# Designing an antibody Fv against an (S)-ureidoglycine aminohydrolase cupin domain

The target, an (S)-ureidoglycine aminohydrolase cupin domain-containing protein from Pseudomonadota: MLPALLNQTAPELQPWGTPEDIGAETLEGPIAVAGLLVLGTPETAISAGYYSATRGRYRVVYPFHEHATVLEGRVTITATATGRSVTYGPGDSWVITRGEELIWSIETDIVRKFYFATTGDL

The starting Fv: VH: QVQLQQSGAELVKPGASVKLSCTPSGFDILLHYMQWVKQRPEQGLEWIGRINAILGKTKYDPKFQGKATITADTSSNTAYLQLSSLTSEDTAVYYCASTPFGFGNTRGFDYWGQGTTVTVSS VL: DIEMTQSPSSLGVSVGEKVTMSCKSSQNLLSEVVNIYYLAWYQQKPGQSPKLLIYWASTRESGVPDRFTGTGSGTDFTLTISSVKAEDLAVYYCQQGLELPYTFGAGTKLELK

The two are predicted to dock like this:
Amino acid sequence: MLPALLNQTAPELQPWGTPEDIGAETLEGPIAVAGLLVLGTPETAISAGYYSATRGRYRVVYPFHEHATVLEGRVTITATATGRSVTYGPGDSWVITRGEELIWSIETDIVRKFYFATTGDL
Amino acid sequence: QVQLQQSGAELVKPGASVKLSCTPSGFDILLHYMQWVKQRPEQGLEWIGRINAILGKTKYDPKFQGKATITADTSSNTAYLQLSSLTSEDTAVYYCASTPFGFGNTRGFDYWGQGTTVTVSS
Amino acid sequence: DIEMTQSPSSLGVSVGEKVTMSCKSSQNLLSEVVNIYYLAWYQQKPGQSPKLLIYWASTRESGVPDRFTGTGSGTDFTLTISSVKAEDLAVYYCQQGLELPYTFGAGTKLELK
Repeated sequence: MLPALLNQTAPELQPWGTPEDIGAETLEGPIAVAGLLVLGTPETAISAGYYSATRGRYRVVYPFHEHATVLEGRVTITATATGRSVTYGPGDSWVITRGEELIWSIETDIVRKFYFATTGDL
Repeated sequence: QVQLQQSGAELVKPGASVKLSCTPSGFDILLHYMQWVKQRPEQGLEWIGRINAILGKTKYDPKFQGKATITADTSSNTAYLQLSSLTSEDTAVYYCASTPFGFGNTRGFDYWGQGTTVTVSS
Repeated sequence: DIEMTQSPSSLGVSVGEKVTMSCKSSQNLLSEVVNIYYLAWYQQKPGQSPKLLIYWASTRESGVPDRFTGTGSGTDFTLTISSVKAEDLAVYYCQQGLELPYTFGAGTKLELK
């Protein structure tokens, strides 16, 4: 059991670099991203962990299917195919599928999520 | 067990074109930057460019603009380097390499192919 | 373009000796956004492709022996081999990853005496 509780001290995240270092593209920066895997490795099909990004905007095409819950901060995620935007805060969750092109707009100094992801087929 | 398998040696005439291939096993090219590097005999390493296949974006060293074309075919998990208008200056070993998107992973050229020798001879 | 200057160009050593080699960049390799030096070191043994040893100036790639150590900051970086083994005969390249185009140093060739 790997709990992630709201309003508890998050573990120390490791620097993951910039959006470009995770295969994304910065639109308004600078942005620092960080994370911590609690399940799997970067090479495994299934992973779970923590992710944070600082204020700014970046474009991403998701390389995996993901369920995530926001733990801290606020992010607006826009689907480029439809223009639909949804703003997520603590306790809010999403499911994003592999291949979706999205714009992340981080509205607070930092946003932090707990996620589960797979590159496998649904 | 990651391996990058490159196509075989090429002996070509000046003015021709050649297309080199690089097929990873153990990872999906949608999860890595795929890089191309030139090495002339007893010379150093020159970065040619990279492709981010999931965003569909390429970047080149300006001195290879118009000489090199980098593409990817995600259905065959293969990256390509096409070299046009070959001259004796293009005689070299050409490496493919990859940089995983950095979800807690390395930020270098982590995996390298065996190299493909291109010889331009009149 | 960021120029990368390595010295010495070649170095003769005996097994068991400590070796240092230098890499200097024409500009600071620190990303102030993420506080990371985008400097990597590669080993290329004769007849082989390059192999990543060190990234982010000082972080050892998985499977790289502890005798390899990267240090440095700003524009000045050093690769150290604490006790050279015969299998370390290679050319060593530094590479900056801060700005495109990525650029490599000319290499330091390590030879046994």

The site took in the target's stretch from Trp16 to Glu25, including a short helix at Glu20 to Ile22, along with Pro30, Ala32, Val61, Pro63 and Phe64. The heavy chain made most of the contacts, with help from light CDR-L1. Numbering is sequential along each chain, not by an antibody scheme.

Every structure and outcome here came from computation, not from an assay. Each design was compared with the baseline, the best design up to that point.

## Methionine in place of heavy Gly102

Gly102, in CDR-H3, formed a backbone hydrogen bond with the target's Asp21. With methionine there, the Fv ended up with better predicted binding, and this design became the baseline.

Met102 gave up that bond and lay against the target's Trp16, Leu37 and Pro42. Heavy Val2 and Phe27 reached the target's Glu43, while heavy Phe103 left Ile22 and Phe64. A flexible, nonpolar side chain probably covered hydrophobic surface that glycine could not.

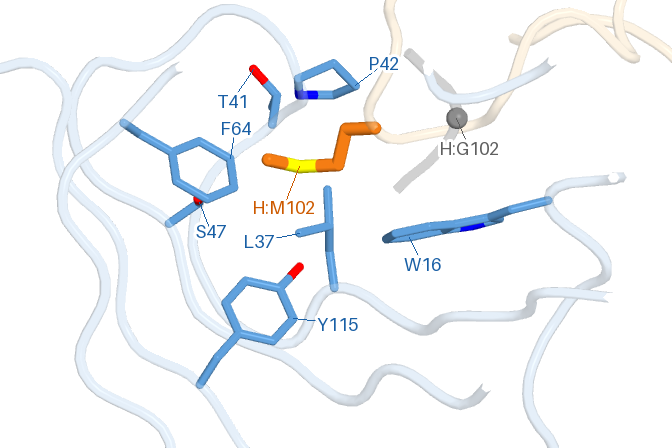
Methionine in place of heavy Gly102 near the target's Trp16, Leu37 and Pro42, with the old binder laid onto the new pose, the old residue gray, the new one orange and target residues blue. These views use one predicted model apiece and draw its polar contacts as dashes; the text counts only contacts that most of the models share.

## Glutamate in place of heavy Arg107, valine in place of light Ile36

In the baseline, heavy Arg107 only grazed the target's Gln14, and light Ile36 rested on Pro15. Predicted affinity after both mutations stood far below the baseline's, and neither was kept.

Glu107 sat close to the target's Asp21, Val36 made no lasting contact, and the pose shifted. Repulsion between the acids and the loss of packing on Pro15 were both plausible causes, but the design could not separate them.

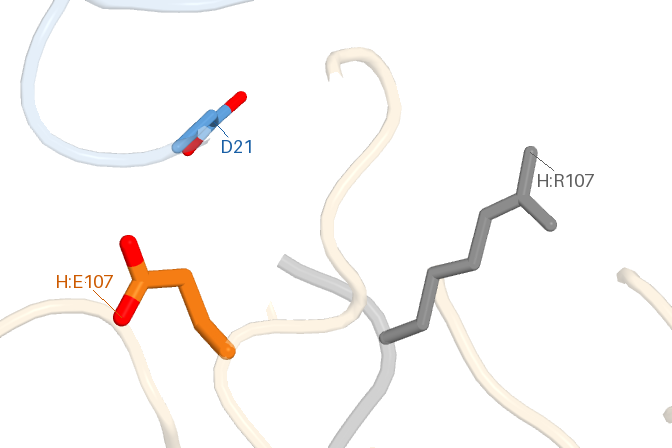
Glutamate in place of heavy Arg107 beside the target's Asp21, with the old binder laid onto the new pose.

## Isoleucine in place of light Val33

Val33, in CDR-L1, touched the target's Pro30 and Ala32. With isoleucine, the Fv was expected to bind about equally well, so valine stayed.

Ile33 kept both contacts and added the target's Thr18. There was apparently room for another methylene group, but little to gain from it.

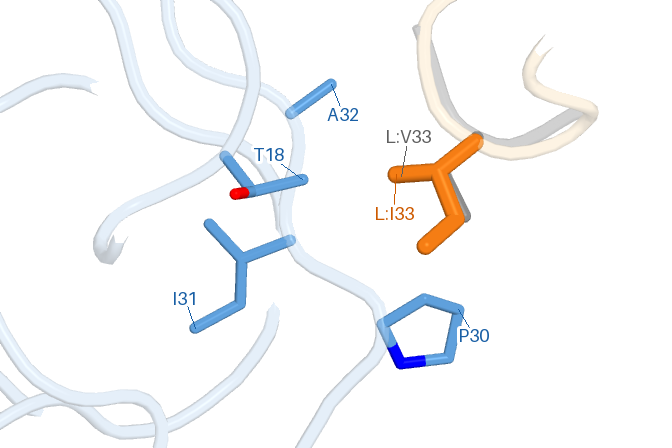
Isoleucine in place of light Val33, with the target's Thr18, Pro30 and Ala32.

## Leucine in place of heavy Pro100

Pro100, near the start of CDR-H3, lay against the target's Pro42. As for leucine here, predicted binding ended up worse, and the mutation was dropped.

Leu100 still reached Pro42, but heavy Val2 and Phe27 lost the target's Glu43, and heavy Tyr33 lost Gly23. Proline restricts the backbone, so it may have held the loop in a shape that allowed those contacts.

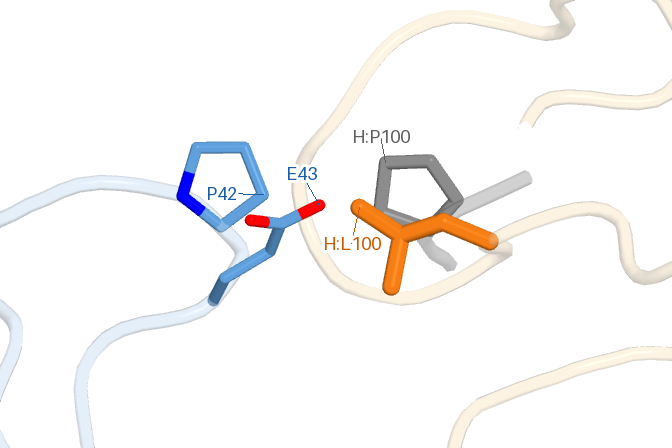
Leucine in place of heavy Pro100, with the target's Pro42 and Glu43.

## Aspartate in place of heavy Phe101

Phe101, in CDR-H3, covered the target's Ile22 and Gly23. Computed affinity with aspartate fell far below the baseline's, so phenylalanine remained.

Asp101 touched only Ile22. The mutation likely traded a broad nonpolar contact for a charge that was costly to bury, near the target's acidic Glu20 and Asp21.

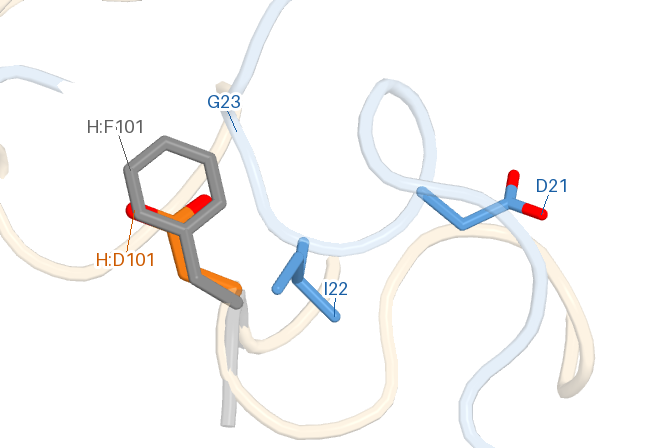
Aspartate in place of heavy Phe101, with the target's Asp21, Ile22 and Gly23.

## Isoleucine in place of heavy Leu30

Leu30, in CDR-H1, made only glancing contact with the target's Pro63. Given isoleucine, the Fv was predicted to bind about as well, and the baseline stood.

Ile30 settled more fully against Pro63. Exchanging similar side chains at what seemed to be the rim of the interface probably buried little extra surface.

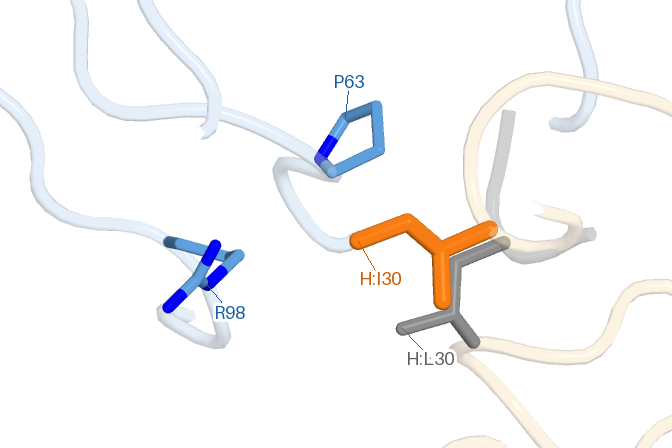
Isoleucine in place of heavy Leu30, with the target's Pro63 and Arg98.

## Valine in place of heavy Pro100

The baseline still had Pro100 resting on the target's Pro42. Valine left the Fv with far worse modelled binding and was discarded.

Val100 scarcely reached Pro42, and the heavy chain's contacts with Glu43 and Gly23 suffered as they had with leucine. Losing both proline's constraint and most of its packing may explain the larger drop.

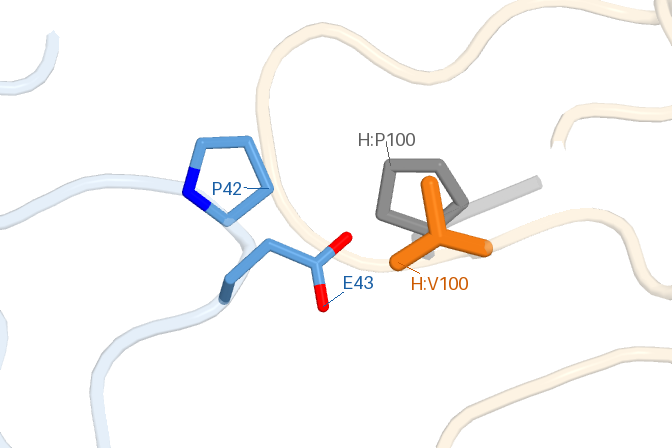
Valine in place of heavy Pro100, with the target's Pro42 and Glu43.

## Lysine in place of light Ile36

Ile36, in CDR-L1, sat against the target's Pro15. Predicted affinity with lysine stood far below that of the baseline, which kept its isoleucine.

Lys36 still touched Pro15, and heavy Thr106 lost contact with the target's Asp21. A charged, flexible side chain may suit a proline ring poorly, though the contacts did not explain so large a fall.

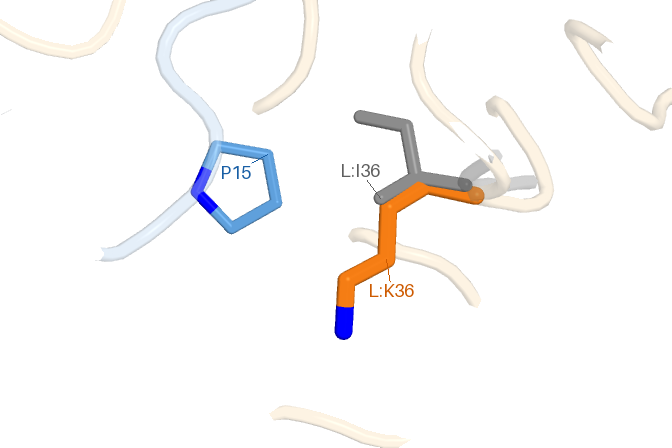
Lysine in place of light Ile36, with the target's Pro15.

## Tyrosine in place of heavy Leu30

Leu30 just brushed the target's Pro63. With tyrosine, the Fv was expected to bind about equally well, and leucine was retained.

Tyr30 lay against the target's Pro63 and Arg98 and hydrogen-bonded to the latter. An exposed hydrogen bond competes with water, which may be why it added so little. As with isoleucine, more contact here brought no clear benefit.

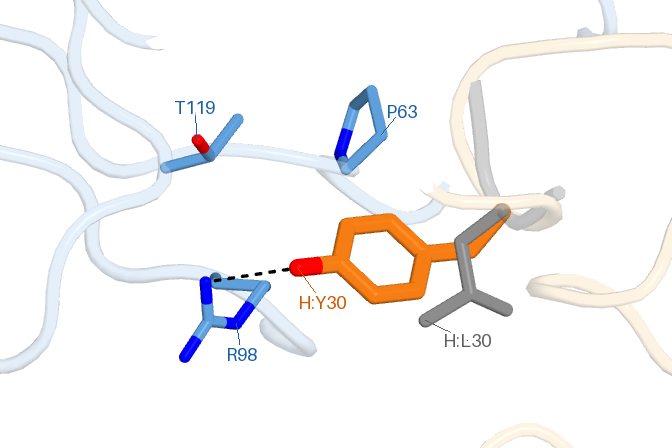
Tyrosine in place of heavy Leu30, with the target's Pro63, Arg98 and Thr119.

## Methionine in place of heavy Pro100

Pro100's partner in the baseline remained the target's Pro42. As for methionine here, the Fv ended up with worse predicted binding, and proline stayed.

Met100 touched the target's Glu43 instead. Heavy Val2 and Phe27 again lost Glu43, and heavy Met102 lost Leu37. Leucine, valine and methionine all disturbed the contacts around Glu43, suggesting that proline's shape mattered more than nonpolar character alone.

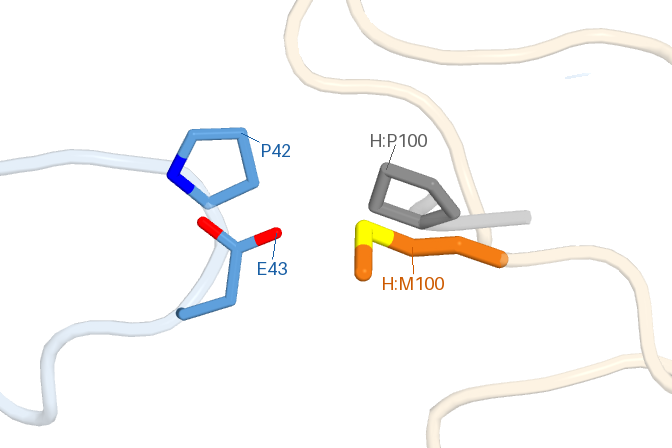
Methionine in place of heavy Pro100, with the target's Pro42 and Glu43.

## Arginine in place of heavy Leu55

Leu55, in CDR-H2, touched the target's Ala24 and Val61. Computed affinity with arginine rose above the baseline's, and the mutation joined Met102 in a new baseline.

Arg55 formed a salt bridge with the target's Glu25 and still lay along Val61, while heavy Met102 gained Phe64. Arginine's long stem could preserve some nonpolar packing as its tip reached the acid. That seemed to outweigh the nearby positive charge of the target's Arg59.

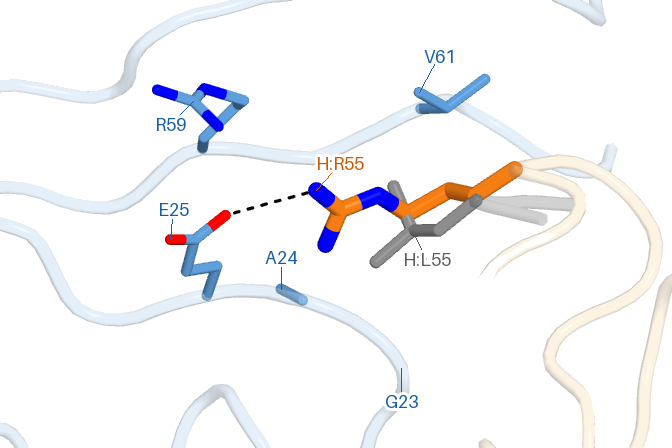
Arginine in place of heavy Leu55, with the target's Ala24, Glu25, Arg59 and Val61.

## Glycine in place of heavy Asn105

Asn105, in CDR-H3, lay against the target's Asp21, and their backbones shared a hydrogen bond. With glycine, the Fv was predicted to bind about as well, so the baseline was unchanged.

Gly105 hardly touched Asp21, and heavy Leu31 lost the target's Pro63. These contacts apparently contributed little, or glycine's flexibility offset their loss.

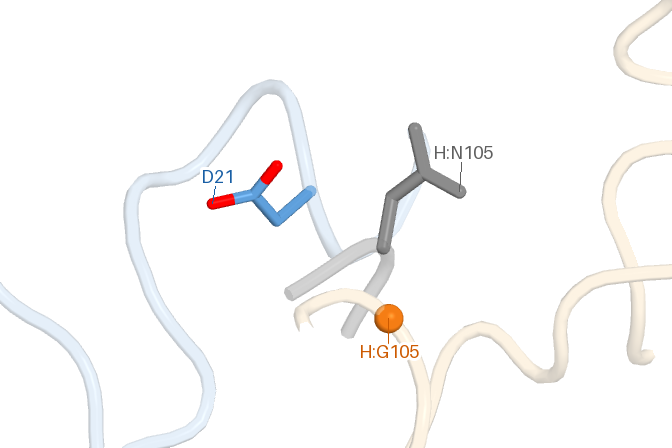
Glycine in place of heavy Asn105, with the target's Asp21.

## Arginine in place of heavy Phe103, glutamate in place of heavy Gly104

In CDR-H3, Phe103 rested on the target's Trp16, Leu37 and Pro42, while Gly104 skimmed Trp16, Asp21 and Ile22. With both mutations, the Fv ended up with better predicted binding, and the pair entered the baseline.

Arg103 kept only Pro42, and Glu104 touched the target's Gln14. In CDR-H1, Asp28 hydrogen-bonded to the target's Thr119, Leu30 met that same residue, and His32 bonded to the backbone of Pro42. Heavy Leu31 lost Pro63, and Met102 lost Pro42 and Ser47. Neither new residue formed a salt bridge with the target, so the gain may have come indirectly, through CDR-H1. Neither mutation could be credited alone.

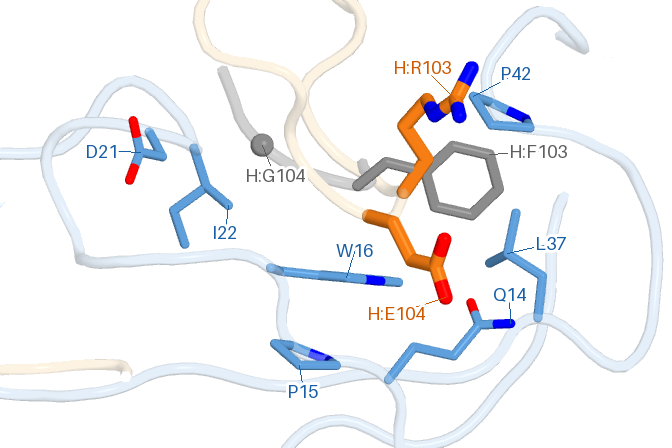
Arginine in place of heavy Phe103 and glutamate in place of heavy Gly104, with the target's Gln14, Trp16, Leu37 and Pro42.

## Histidine in place of heavy Tyr33

Tyr33, in CDR-H1, hydrogen-bonded to the backbone of the target's Glu20 and touched Gly23. Predicted affinity with histidine stood about level with the baseline's, and tyrosine was kept.

The shorter His33 lost that bond and only grazed Glu20, Asp21 and Gly23. New contacts, of heavy Asn105 with the target's Gly17 and light Val34 with Ala32, may have compensated.

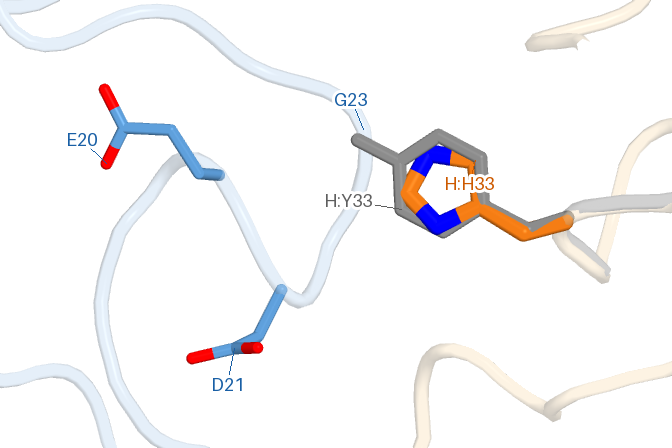
Histidine in place of heavy Tyr33, with the target's Glu20, Asp21 and Gly23.

## The final design

The best design carried Arg55, Met102, Arg103 and Glu104 in the heavy chain, with the light chain unchanged. It was predicted to bind far better than the starting Fv, and its interface was modelled with confidence.

Final sequence: VH: QVQLQQSGAELVKPGASVKLSCTPSGFDILLHYMQWVKQRPEQGLEWIGRINAIRGKTKYDPKFQGKATITADTSSNTAYLQLSSLTSEDTAVYYCASTPFMRENTRGFDYWGQGTTVTVSS VL: DIEMTQSPSSLGVSVGEKVTMSCKSSQNLLSEVVNIYYLAWYQQKPGQSPKLLIYWASTRESGVPDRFTGTGSGTDFTLTISSVKAEDLAVYYCQQGLELPYTFGAGTKLELK

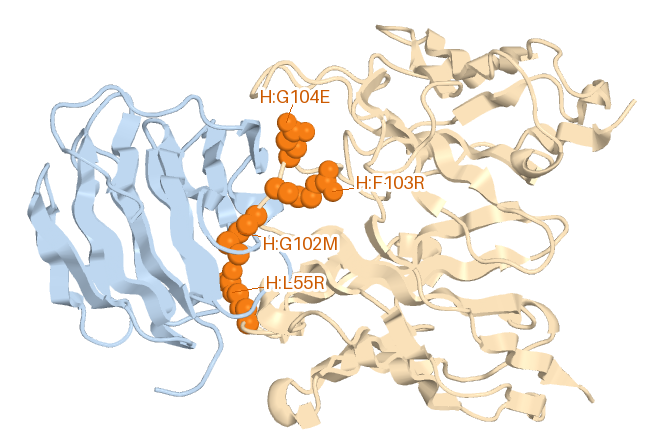
The whole final complex, with the target pale blue, the binder pale orange and the side chains that differ from the start as orange spheres.

## What this target wants from a binder

The predictions favored a CDR-H3 with proline at heavy 100 against the target's Pro42, phenylalanine at 101 over Ile22 and Gly23, and a long nonpolar methionine at 102 on Trp16 and Phe64. Arg103 and Glu104 were favored as a pair, accompanied by CDR-H1 hydrogen bonds to the target's Thr119 and Pro42.

Positive side chains suited the target's acids: in the final model, heavy Arg55 and Lys57 paired with Glu25, and heavy Arg107 with Asp21. The target's Pro15 was best served by isoleucine at light 36. Heavy 30, 33 and 105 and light 33 tolerated the mutations tried without clear gain.

The predictions argued against replacing heavy Pro100, putting an acid at heavy 101, placing lysine at light 36, or combining glutamate at heavy 107 with valine at light 36.